Q: The target is a bacterial ATP-binding protein: MGMAANEIERRILKALPDAIVEIRDLAGDGDHYAATVTSEAFRGKTRVQQHQMVNAAFGEDMGTVLHSLALQTKAPD

The starting design is an antibody Fv: VH: QVQLVQSGAEVKKPGASVKVSCKASGYTFTTFRLNWVRQAPGQGLEWMGEIKPVLGLTYYDEKFQGRVTMTRDTSISTAYMELSRLRSDDTAVYYCARADKGFTRSLAYWGQGTTVTVSS VL: DIQMTQSPSFLSASVGDRVTITCRASQSIYRHLAWYQQKPEKAPKRLIYKANTLQSGVPSRFSGSGSGTEFTLTISSLQPEDFATYYCQQGLIWLLTFGQGTKLEIK

This is the structural model for those sequences.
């Protein structure tokens, strides 16, 4: 049972309340997603740090219900 | 040209519900978030919540959680806000407003407002 | 939650005056600040977004400045149609909040 796109966004917004999230279902399978996450919290952070901040929003569920999330992260212009 | 046209004024008794509609035109309905903001007589603006029409995902101010339901019908480009268990202090003008795209959450276009009066 | 505080709550001025209204956020909102004008029995109209970007169709006598926690709206030379209530609004987080408003009256 995969995590729905709206739950992915909700989790991200709970951790990063300013985030603008754009989610795509890569294969139409509800299991492999791409997300672009924009947040002021990413300013001055490395790509690895930014991805860690997003992944932390999912905690234990990254390994159990959300199998794959391809991330793009950026600070607002 | 972007337009948001709201349903007409409502008079309700305490304990009832009201459902306000907001019909959108002049843009692609599903690509912009819609917000509901209310204003009691002589008071400031109070944000109630937001709906993202494509999936119907909603976010509410905690103050209204449990009493407000925001929905949409994408086939007619229309959003709805329903407020239940009305009290006299719910008397206000209710606005729908469209957010921008991009990295700020500001409200570029507003409906004309719907006056809801709650009285015994 | 991010609280927005406007100052002053009431302002009396004459046509031709320069007017400044301030808005303070309880924490940094970077540049995610909008200003609205509201006339009696009308919907608000957005004047400025991203702190200093003028909405298309808004006269150039309106300007915005600031970042972080302190912001200003300036009207360089008041016109009769500018007498209204003005609101600031943070748009950083999904839970939007408005300032309490500044009523601008004719002196």
């Amino acid at each position: 049972m995969g995590m729905a796109a709206n739950e992915i966004e909700r989790r991200i917004l709970k951790a990063l309340p300013d985030a603008i999230v754009e989610i795509r279902d890569l294969a139409g399978d509800g299991d492999h997603y791409a997300a672009t996450v924009t947040s002021e919290a990413f300013r001055g952070k490395t790509r690895v740090q930014q991805h860690q901040m997003v992944n932390a929003a999912f905690g234990e569920d990254m390994g159990t219900v959300l199998h794959s999330l391809a991330l793009q992260t950026k600070a607002p212009d | 040209q972007v337009q948001l046209v709201q349903s007409g004024a409502e008079v309700k008794k305490p304990g009832a519900s009201v459902k306000v509609s907001c019909k959108a035109s002049g843009y692609t309905f599903t690509t912009f978030r819609l917000n509901w903001v209310r204003q009691a007589p002589g008071q400031g603006l109070e944000w109630m919540g937001e709906i993202k029409p494509v999936l119907g995902l909603t976010y509410y101010d905690e103050k209204f959680q449990g009493r407000v339901t925001m929905t949409r019908d994408t086939s007619i480009s229309t959003a709805y806000m329903e407020l239940s268990r009305l009290r006299s202090d719910d008397t206000a003008v209710y606005y729908c407003a469209r957010a921008d795209k991009g990295f700020t959450r500001s409200l570029a276009y507003w409906g004309q407002g719907t006056t809801v009066t709650v009285s015994s | 939650d991010i609280q927005m505080t406007q100052s002053p709550s009431f302002l009396s001025a004459s046509v031709g005056d320069r007017v400044t209204i301030t808005c303070r956020a309880s924490q940094s909102i970077y540049r995610h600040l909008a200003w609205y004008q509201q006339k009696p029995e009308k919907a608000p109209k957005r004047l400025i977004y991203k702190a200093n970007t003028l909405q298309s169709g808004v006269p150039s006598r309106f300007s915005g400045s600031g970042s972080g926690t302190e912001f200003t709206l300036t009207i360089s030379s008041l016109q009769p149609e500018d007498f209204a209530t003005y609101y600031c609004q943070q748009g950083l987080i999904w839970l939007l909040t408005f300032g309490q408003g500044t009523k601008l009256e004719i002196k």

How does it sit on the target?

A: All structures and binding outcomes here are computed rather than measured. Numbering runs sequentially along each chain.

Against a target helix, heavy-chain K52 forms a salt bridge with E9, heavy-chain Y59 hydrogen-bonds to E9 and touches L13, and heavy-chain L57 rests on N6 and E9. At the neighboring target loop, heavy-chain R105 hydrogen-bonds to the backbone of D18 and A19. Light-chain L92, I93 and W94 cover target P17 and D18, with a backbone-to-backbone hydrogen bond from W94 to P17. Heavy-chain F103 lies against target T38 and P76, while light-chain Y30 and H32 meet target E40, the histidine making a hydrogen bond.

Q: How would you classify the effect on binding of heavy-chain T31S and K101S with light-chain I93T and W94L?

A: Greatly decreased, by prediction. Neither heavy-chain residue has a steady contact to lose, whereas both light-chain residues cover target P17. Shrinking them may weaken that patch, but the variant cannot be placed reliably enough to tell.

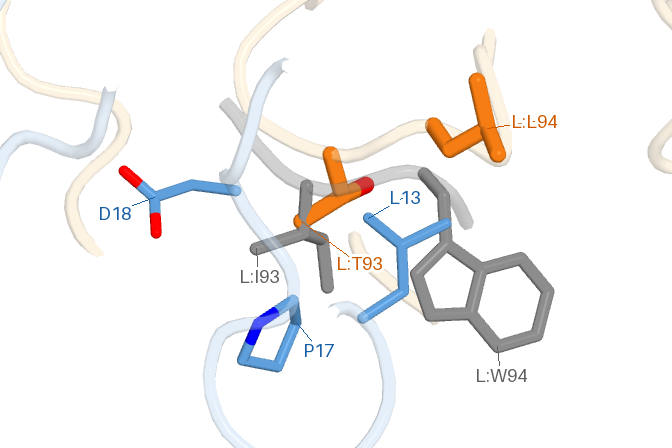
Light-chain I93T and W94L near target P17 and D18, with old side chains gray, new ones orange and target residues blue. Here and below, any dashes link polar atoms that lie close in one sampled model; the text goes by what most predictions agree on, which may be fewer bonds.

Q: How's binding affected by heavy-chain F103Y with light-chain H32L and I93E?

A: Very negatively, in the prediction, and the new contacts are uncertain. Leucine cannot replace histidine's hydrogen bond to target E40, and glutamate brings negative charge near target D18. Either could hurt.

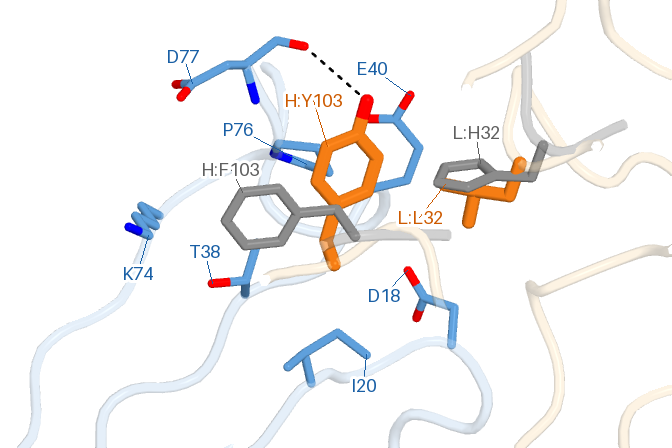
Heavy-chain F103Y and light-chain H32L near target D18, T38, E40 and P76.

Q: Would a variant with heavy-chain K52N, Y59P and F103Y plus light-chain Y30A lose grip on the target?

A: No, its predicted grip stays about the same. The original salt bridge and hydrogen bond to target E9 disappear, as do light-chain Y30's contact and H32's hydrogen bond with target E40. However, heavy-chain R33 now pairs with target E9, and heavy-chain Y103 hydrogen-bonds to target D18, plausibly compensating. The starting design remains the current lead.

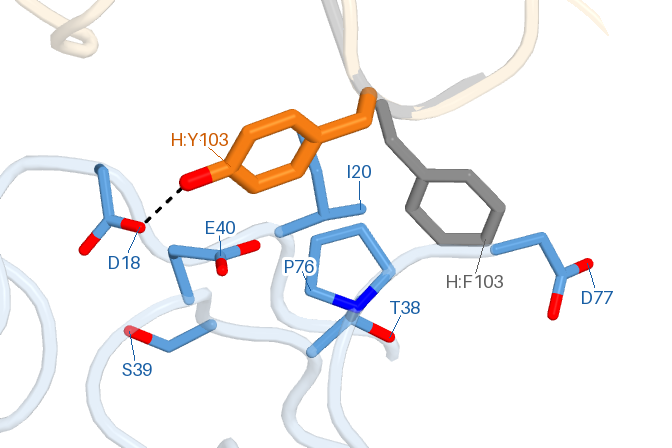
Heavy-chain F103Y among target D18, I20, T38 and P76.

Q: Is binding diminished with light-chain Y30D, I93R and W94Y?

A: Yes, it is predicted to be greatly diminished, with no dependable placement. Aspartate replaces a ring resting on target E40, inviting repulsion, while the other changes may disturb the nonpolar fit around target P17.

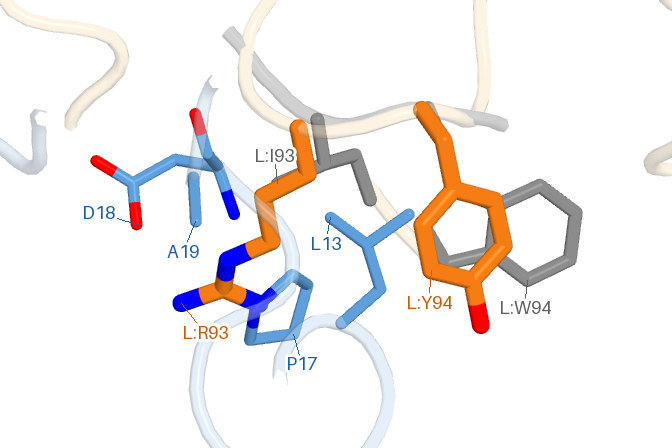
Light-chain I93R and W94Y, overlaid on the earlier pose beside target P17 and D18.

Q: What do heavy-chain L57D and G102A with light-chain L92M and I93T do to affinity?

A: They lower predicted affinity sharply. The new arrangement is unclear, but aspartate puts a like charge where leucine touched target E9, and threonine offers target P17 less hydrocarbon than isoleucine does.

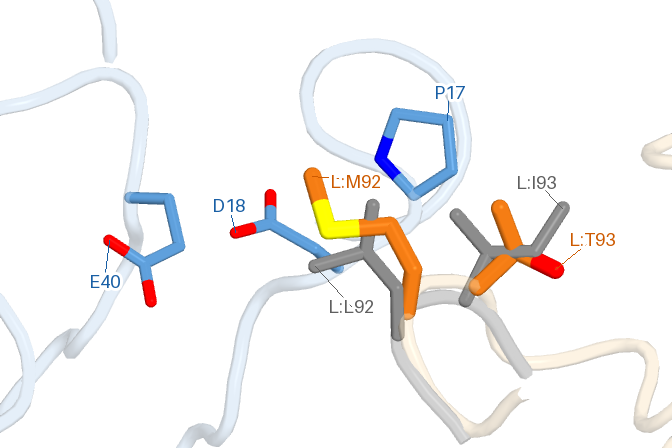
Light-chain L92M and I93T, overlaid on the earlier pose beside target P17, D18 and E40.

Q: Is binding increased, decreased or unchanged by heavy-chain R105L with light-chain W94Y?

A: Predicted binding is much decreased, and no clear pose emerges. Leucine's side chain cannot reproduce arginine's hydrogen bonding to the backbone of target D18 and A19. That is a likely cost, though the ring against target P17 changes too.

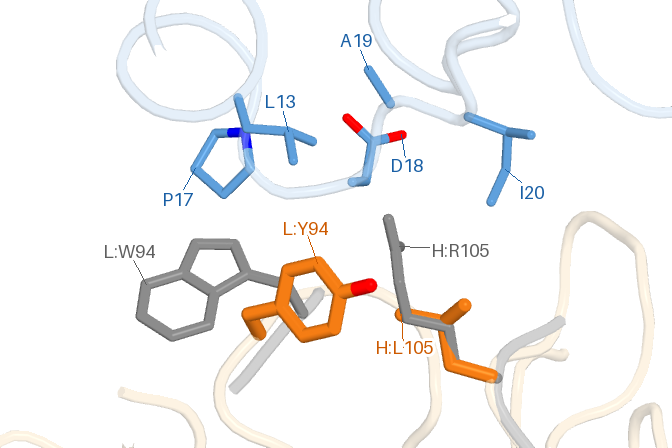
Heavy-chain R105L and light-chain W94Y, overlaid on the earlier pose beside target P17, D18 and A19.

Q: How's binding affected by heavy-chain L57E and G102F with light-chain Y30N?

A: Very negatively, as modelled, leaving the geometry unresolved. Glutamate may repel target E9, phenylalanine may crowd the spot where glycine grazes target I20, and asparagine removes a ring from target E40.

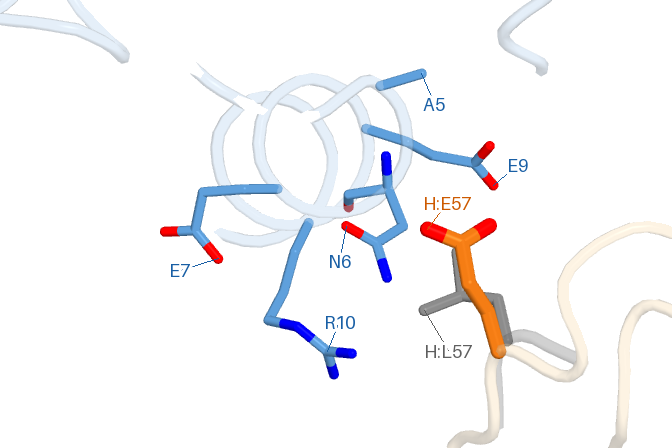
Heavy-chain L57E, overlaid on the earlier pose beside target N6 and E9.

Q: With heavy-chain K52R, L57Y and Y59M plus light-chain R31H, would the binder lose grip?

A: Yes, its grip is expected to loosen. All three heavy-chain positions originally meet target E9. Arginine keeps the positive charge, but methionine lacks tyrosine's hydrogen-bonding hydroxyl. Light-chain R31 only brushes target D77, so the helix contacts seem the likelier cause, although the new pose is uncertain.

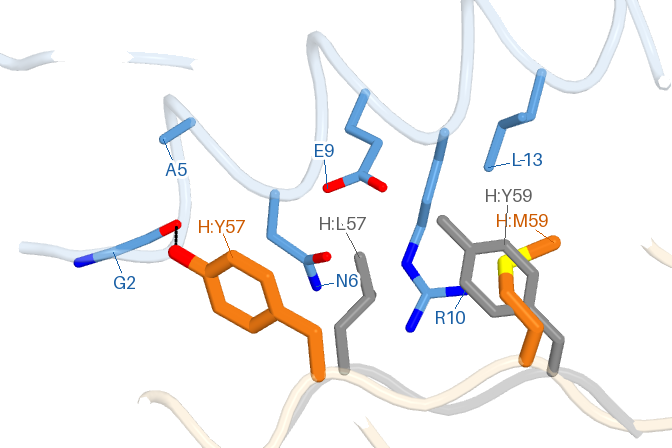
Heavy-chain L57Y and Y59M near target N6, E9, R10 and L13.

Q: Is binding diminished with heavy-chain F103Y and light-chain L92F?

A: No, predicted binding is enhanced, and this variant becomes the current lead. Tyrosine keeps the contacts with target T38 and P76, adds a hydrogen bond to D18, and also lies against I20, S39 and E40. Light-chain F92 spans target D18 and E40, where leucine reached only D18. The hydroxyl and the broader ring may both contribute.

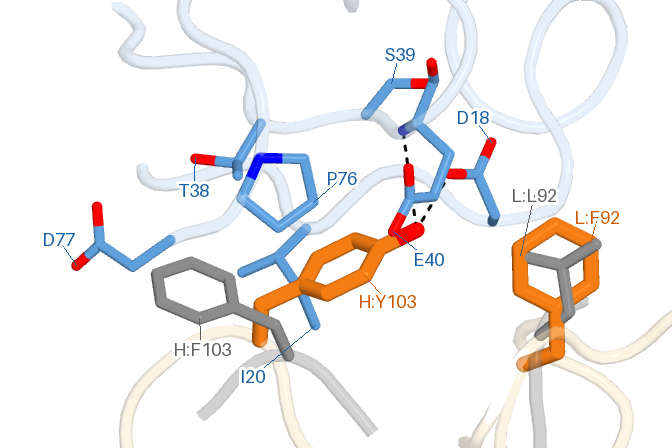
Heavy-chain F103Y and light-chain L92F among target D18, I20, T38, E40 and P76.

Q: What do light-chain Y30H and W94E do to the current lead's affinity?

A: They lower it steeply, by prediction, with no trustworthy pose. The tryptophan now rests on target L13 and P17, a nonpolar surface that probably suits glutamate poorly. The smaller ring beside target E40 may also matter.

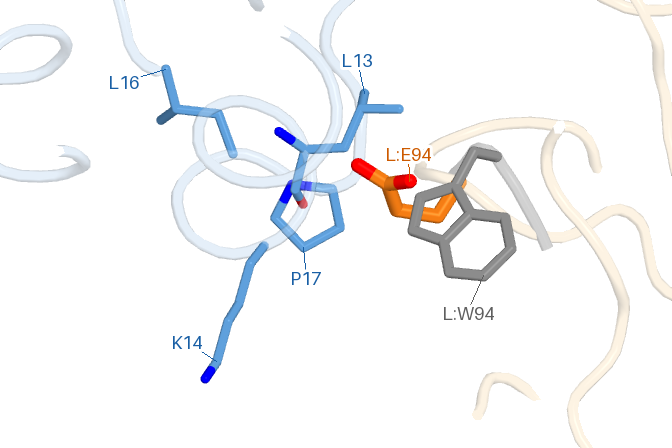
Light-chain W94E, overlaid on the earlier pose beside target L13 and P17.

Q: How would you classify binding after heavy-chain K52S, L55H, L57Y and Y103L?

A: Strongly decreased, as computed. Serine cannot form lysine's salt bridge with target E9, and leucine cannot form tyrosine's hydrogen bond with target D18. The leucines touching target I23, A5 and N6 also change. With placement uncertain, weakening several patches together is only a plausible explanation.

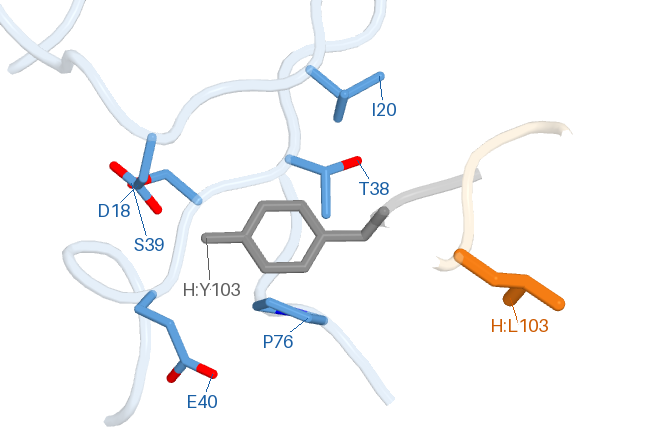
Heavy-chain Y103L, overlaid on the earlier pose among target D18, I20, T38 and P76.

Q: How's binding affected by heavy-chain G102F and R105F with light-chain W94D?

A: Very negatively, the prediction says, and the complex is poorly defined. Bulk arrives near target I20, the arginine that bonds to the target loop's backbone goes, and an acid replaces the ring on target L13 and P17. Each could unsettle the fit.

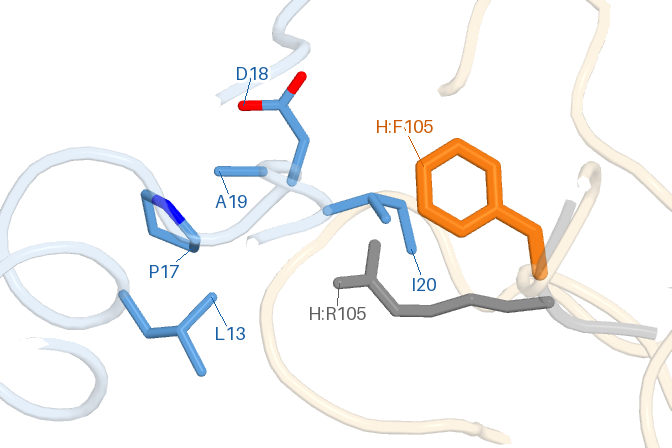
Heavy-chain R105F, overlaid on the earlier pose beside target D18, A19 and I20.

Q: If a variant had heavy-chain V54L and Y103F with light-chain W94L, would it lose grip?

A: No, its modelled grip tightens, making it the current lead. Heavy-chain L54 reaches target R24, where valine had no steady contact, and light-chain H32 gains contact with target E40 and P76. Yet heavy-chain F103 trades tyrosine's broad contacts for target D77, light-chain L94 only skims target P17, and heavy-chain E50 approaches the like-charged target E9. The contacts do not readily explain this gain.

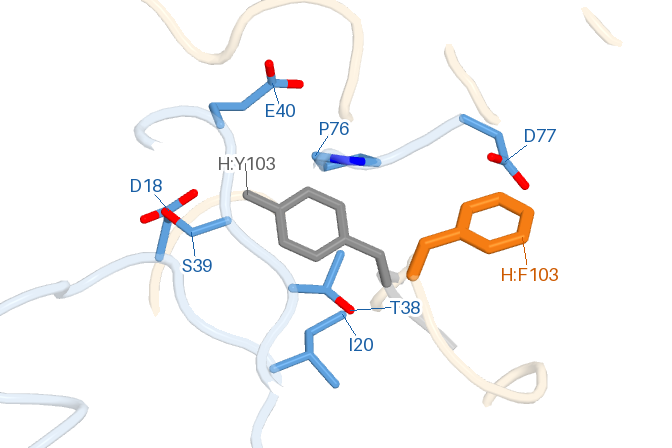
Heavy-chain Y103F near target D18, P76 and D77.

Q: Is binding diminished with heavy-chain G102P plus light-chain G91A and I93T?

A: Yes, predicted binding is severely diminished. In the current lead, heavy-chain G102 makes a backbone hydrogen bond to target E22. Proline loses it and merely grazes target I20, perhaps because it restricts the backbone and lacks an amide hydrogen. Light-chain T93 still touches target P17 and D18, and light-chain position 91 has no steady contact either way, so proline is the clearest suspect.

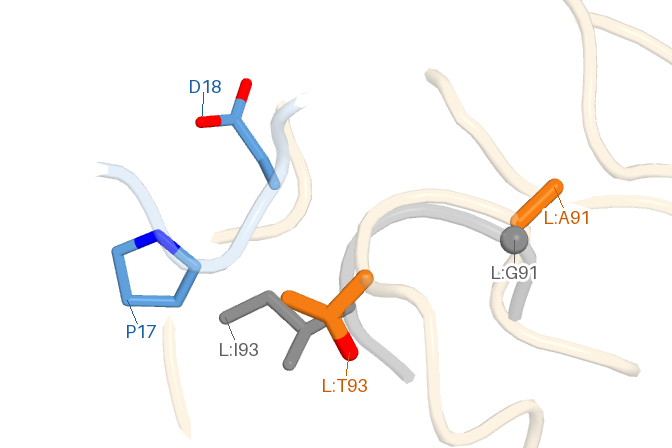
Light-chain I93T and G91A with target P17 and D18.

Q: What do heavy-chain L57F and F103Y with light-chain H32Y and L94W do to affinity?

A: They raise predicted affinity, and this variant becomes the current lead. Heavy-chain F57 keeps leucine's contacts with target A5 and N6 and adds E9. Heavy-chain Y103 recovers its broad fit and hydrogen bond to target D18, light-chain W94 restores the backbone bond to target P17, and light-chain Y32 preserves the bond to target E40. Hydrogen bonds also form from heavy-chain Y59 to target E9 and from the heavy-chain T58 backbone to target R10. No single change can take the credit.

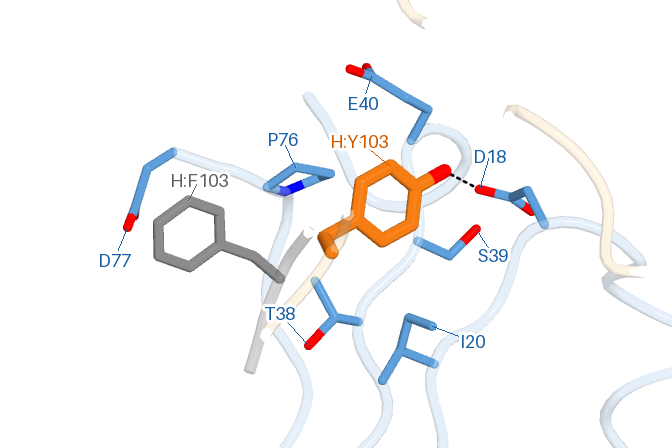
Heavy-chain F103Y among target D18, I20, T38, S39, E40 and P76.

Q: Is binding increased, decreased or unchanged by heavy-chain K52H and Y103M with light-chain Y32E?

A: Greatly decreased, by prediction, with no reliable pose. Mostly neutral histidine is a poor substitute for lysine opposite target E9, methionine has no hydroxyl for target D18, and glutamate may repel target E40.

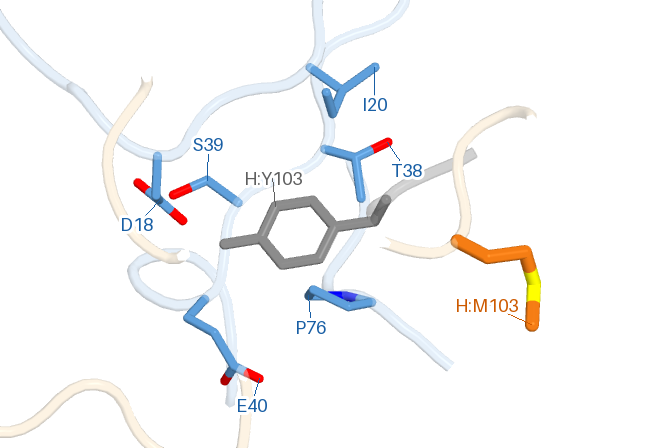
Heavy-chain Y103M, overlaid on the earlier pose among target D18, I20, E40 and P76.

Q: Which design comes out best overall?

A: It carries heavy-chain V54L, L57F and F103Y with light-chain H32Y and L92F. It is predicted to bind far better than the start, with a confidently modelled interface.

Its sequence is: VH: QVQLVQSGAEVKKPGASVKVSCKASGYTFTTFRLNWVRQAPGQGLEWMGEIKPLLGFTYYDEKFQGRVTMTRDTSISTAYMELSRLRSDDTAVYYCARADKGYTRSLAYWGQGTTVTVSS VL: DIQMTQSPSFLSASVGDRVTITCRASQSIYRYLAWYQQKPEKAPKRLIYKANTLQSGVPSRFSGSGSGTEFTLTISSLQPEDFATYYCQQGFIWLLTFGQGTKLEIK

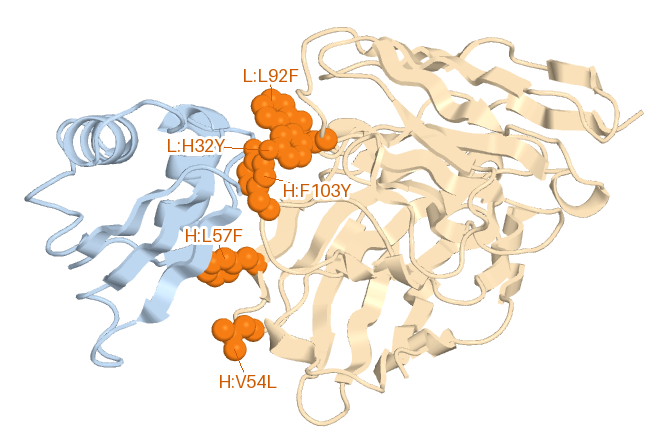
The whole final complex, with the target pale blue, the binder pale orange and side chains differing from the start as orange spheres.

Q: What does this target want from a binder?

A: The predictions favor hydrogen-bond donors and aromatic rings around the target's acidic E9, D18 and E40. At the helix, that means positive heavy-chain K52 and the hydroxyl of heavy-chain Y59 facing target E9, with nonpolar heavy-chain F57 alongside. At the loop, heavy-chain Y103 bonds to target D18, heavy-chain R105 holds the backbone, and hydrophobic light-chain F92, I93 and W94 cover target P17 and D18. Light-chain Y30 and Y32 supply rings against target E40.

There is some latitude, since one improved variant has heavy-chain F103 and light-chain L94. The predictions disfavor acids at heavy-chain 57 or light-chain 30, 32, 93 and 94, and every variant replacing heavy-chain G102, heavy-chain R105 or light-chain I93 fares far worse. Because the changes always come in groups, these preferences are inferences about each position.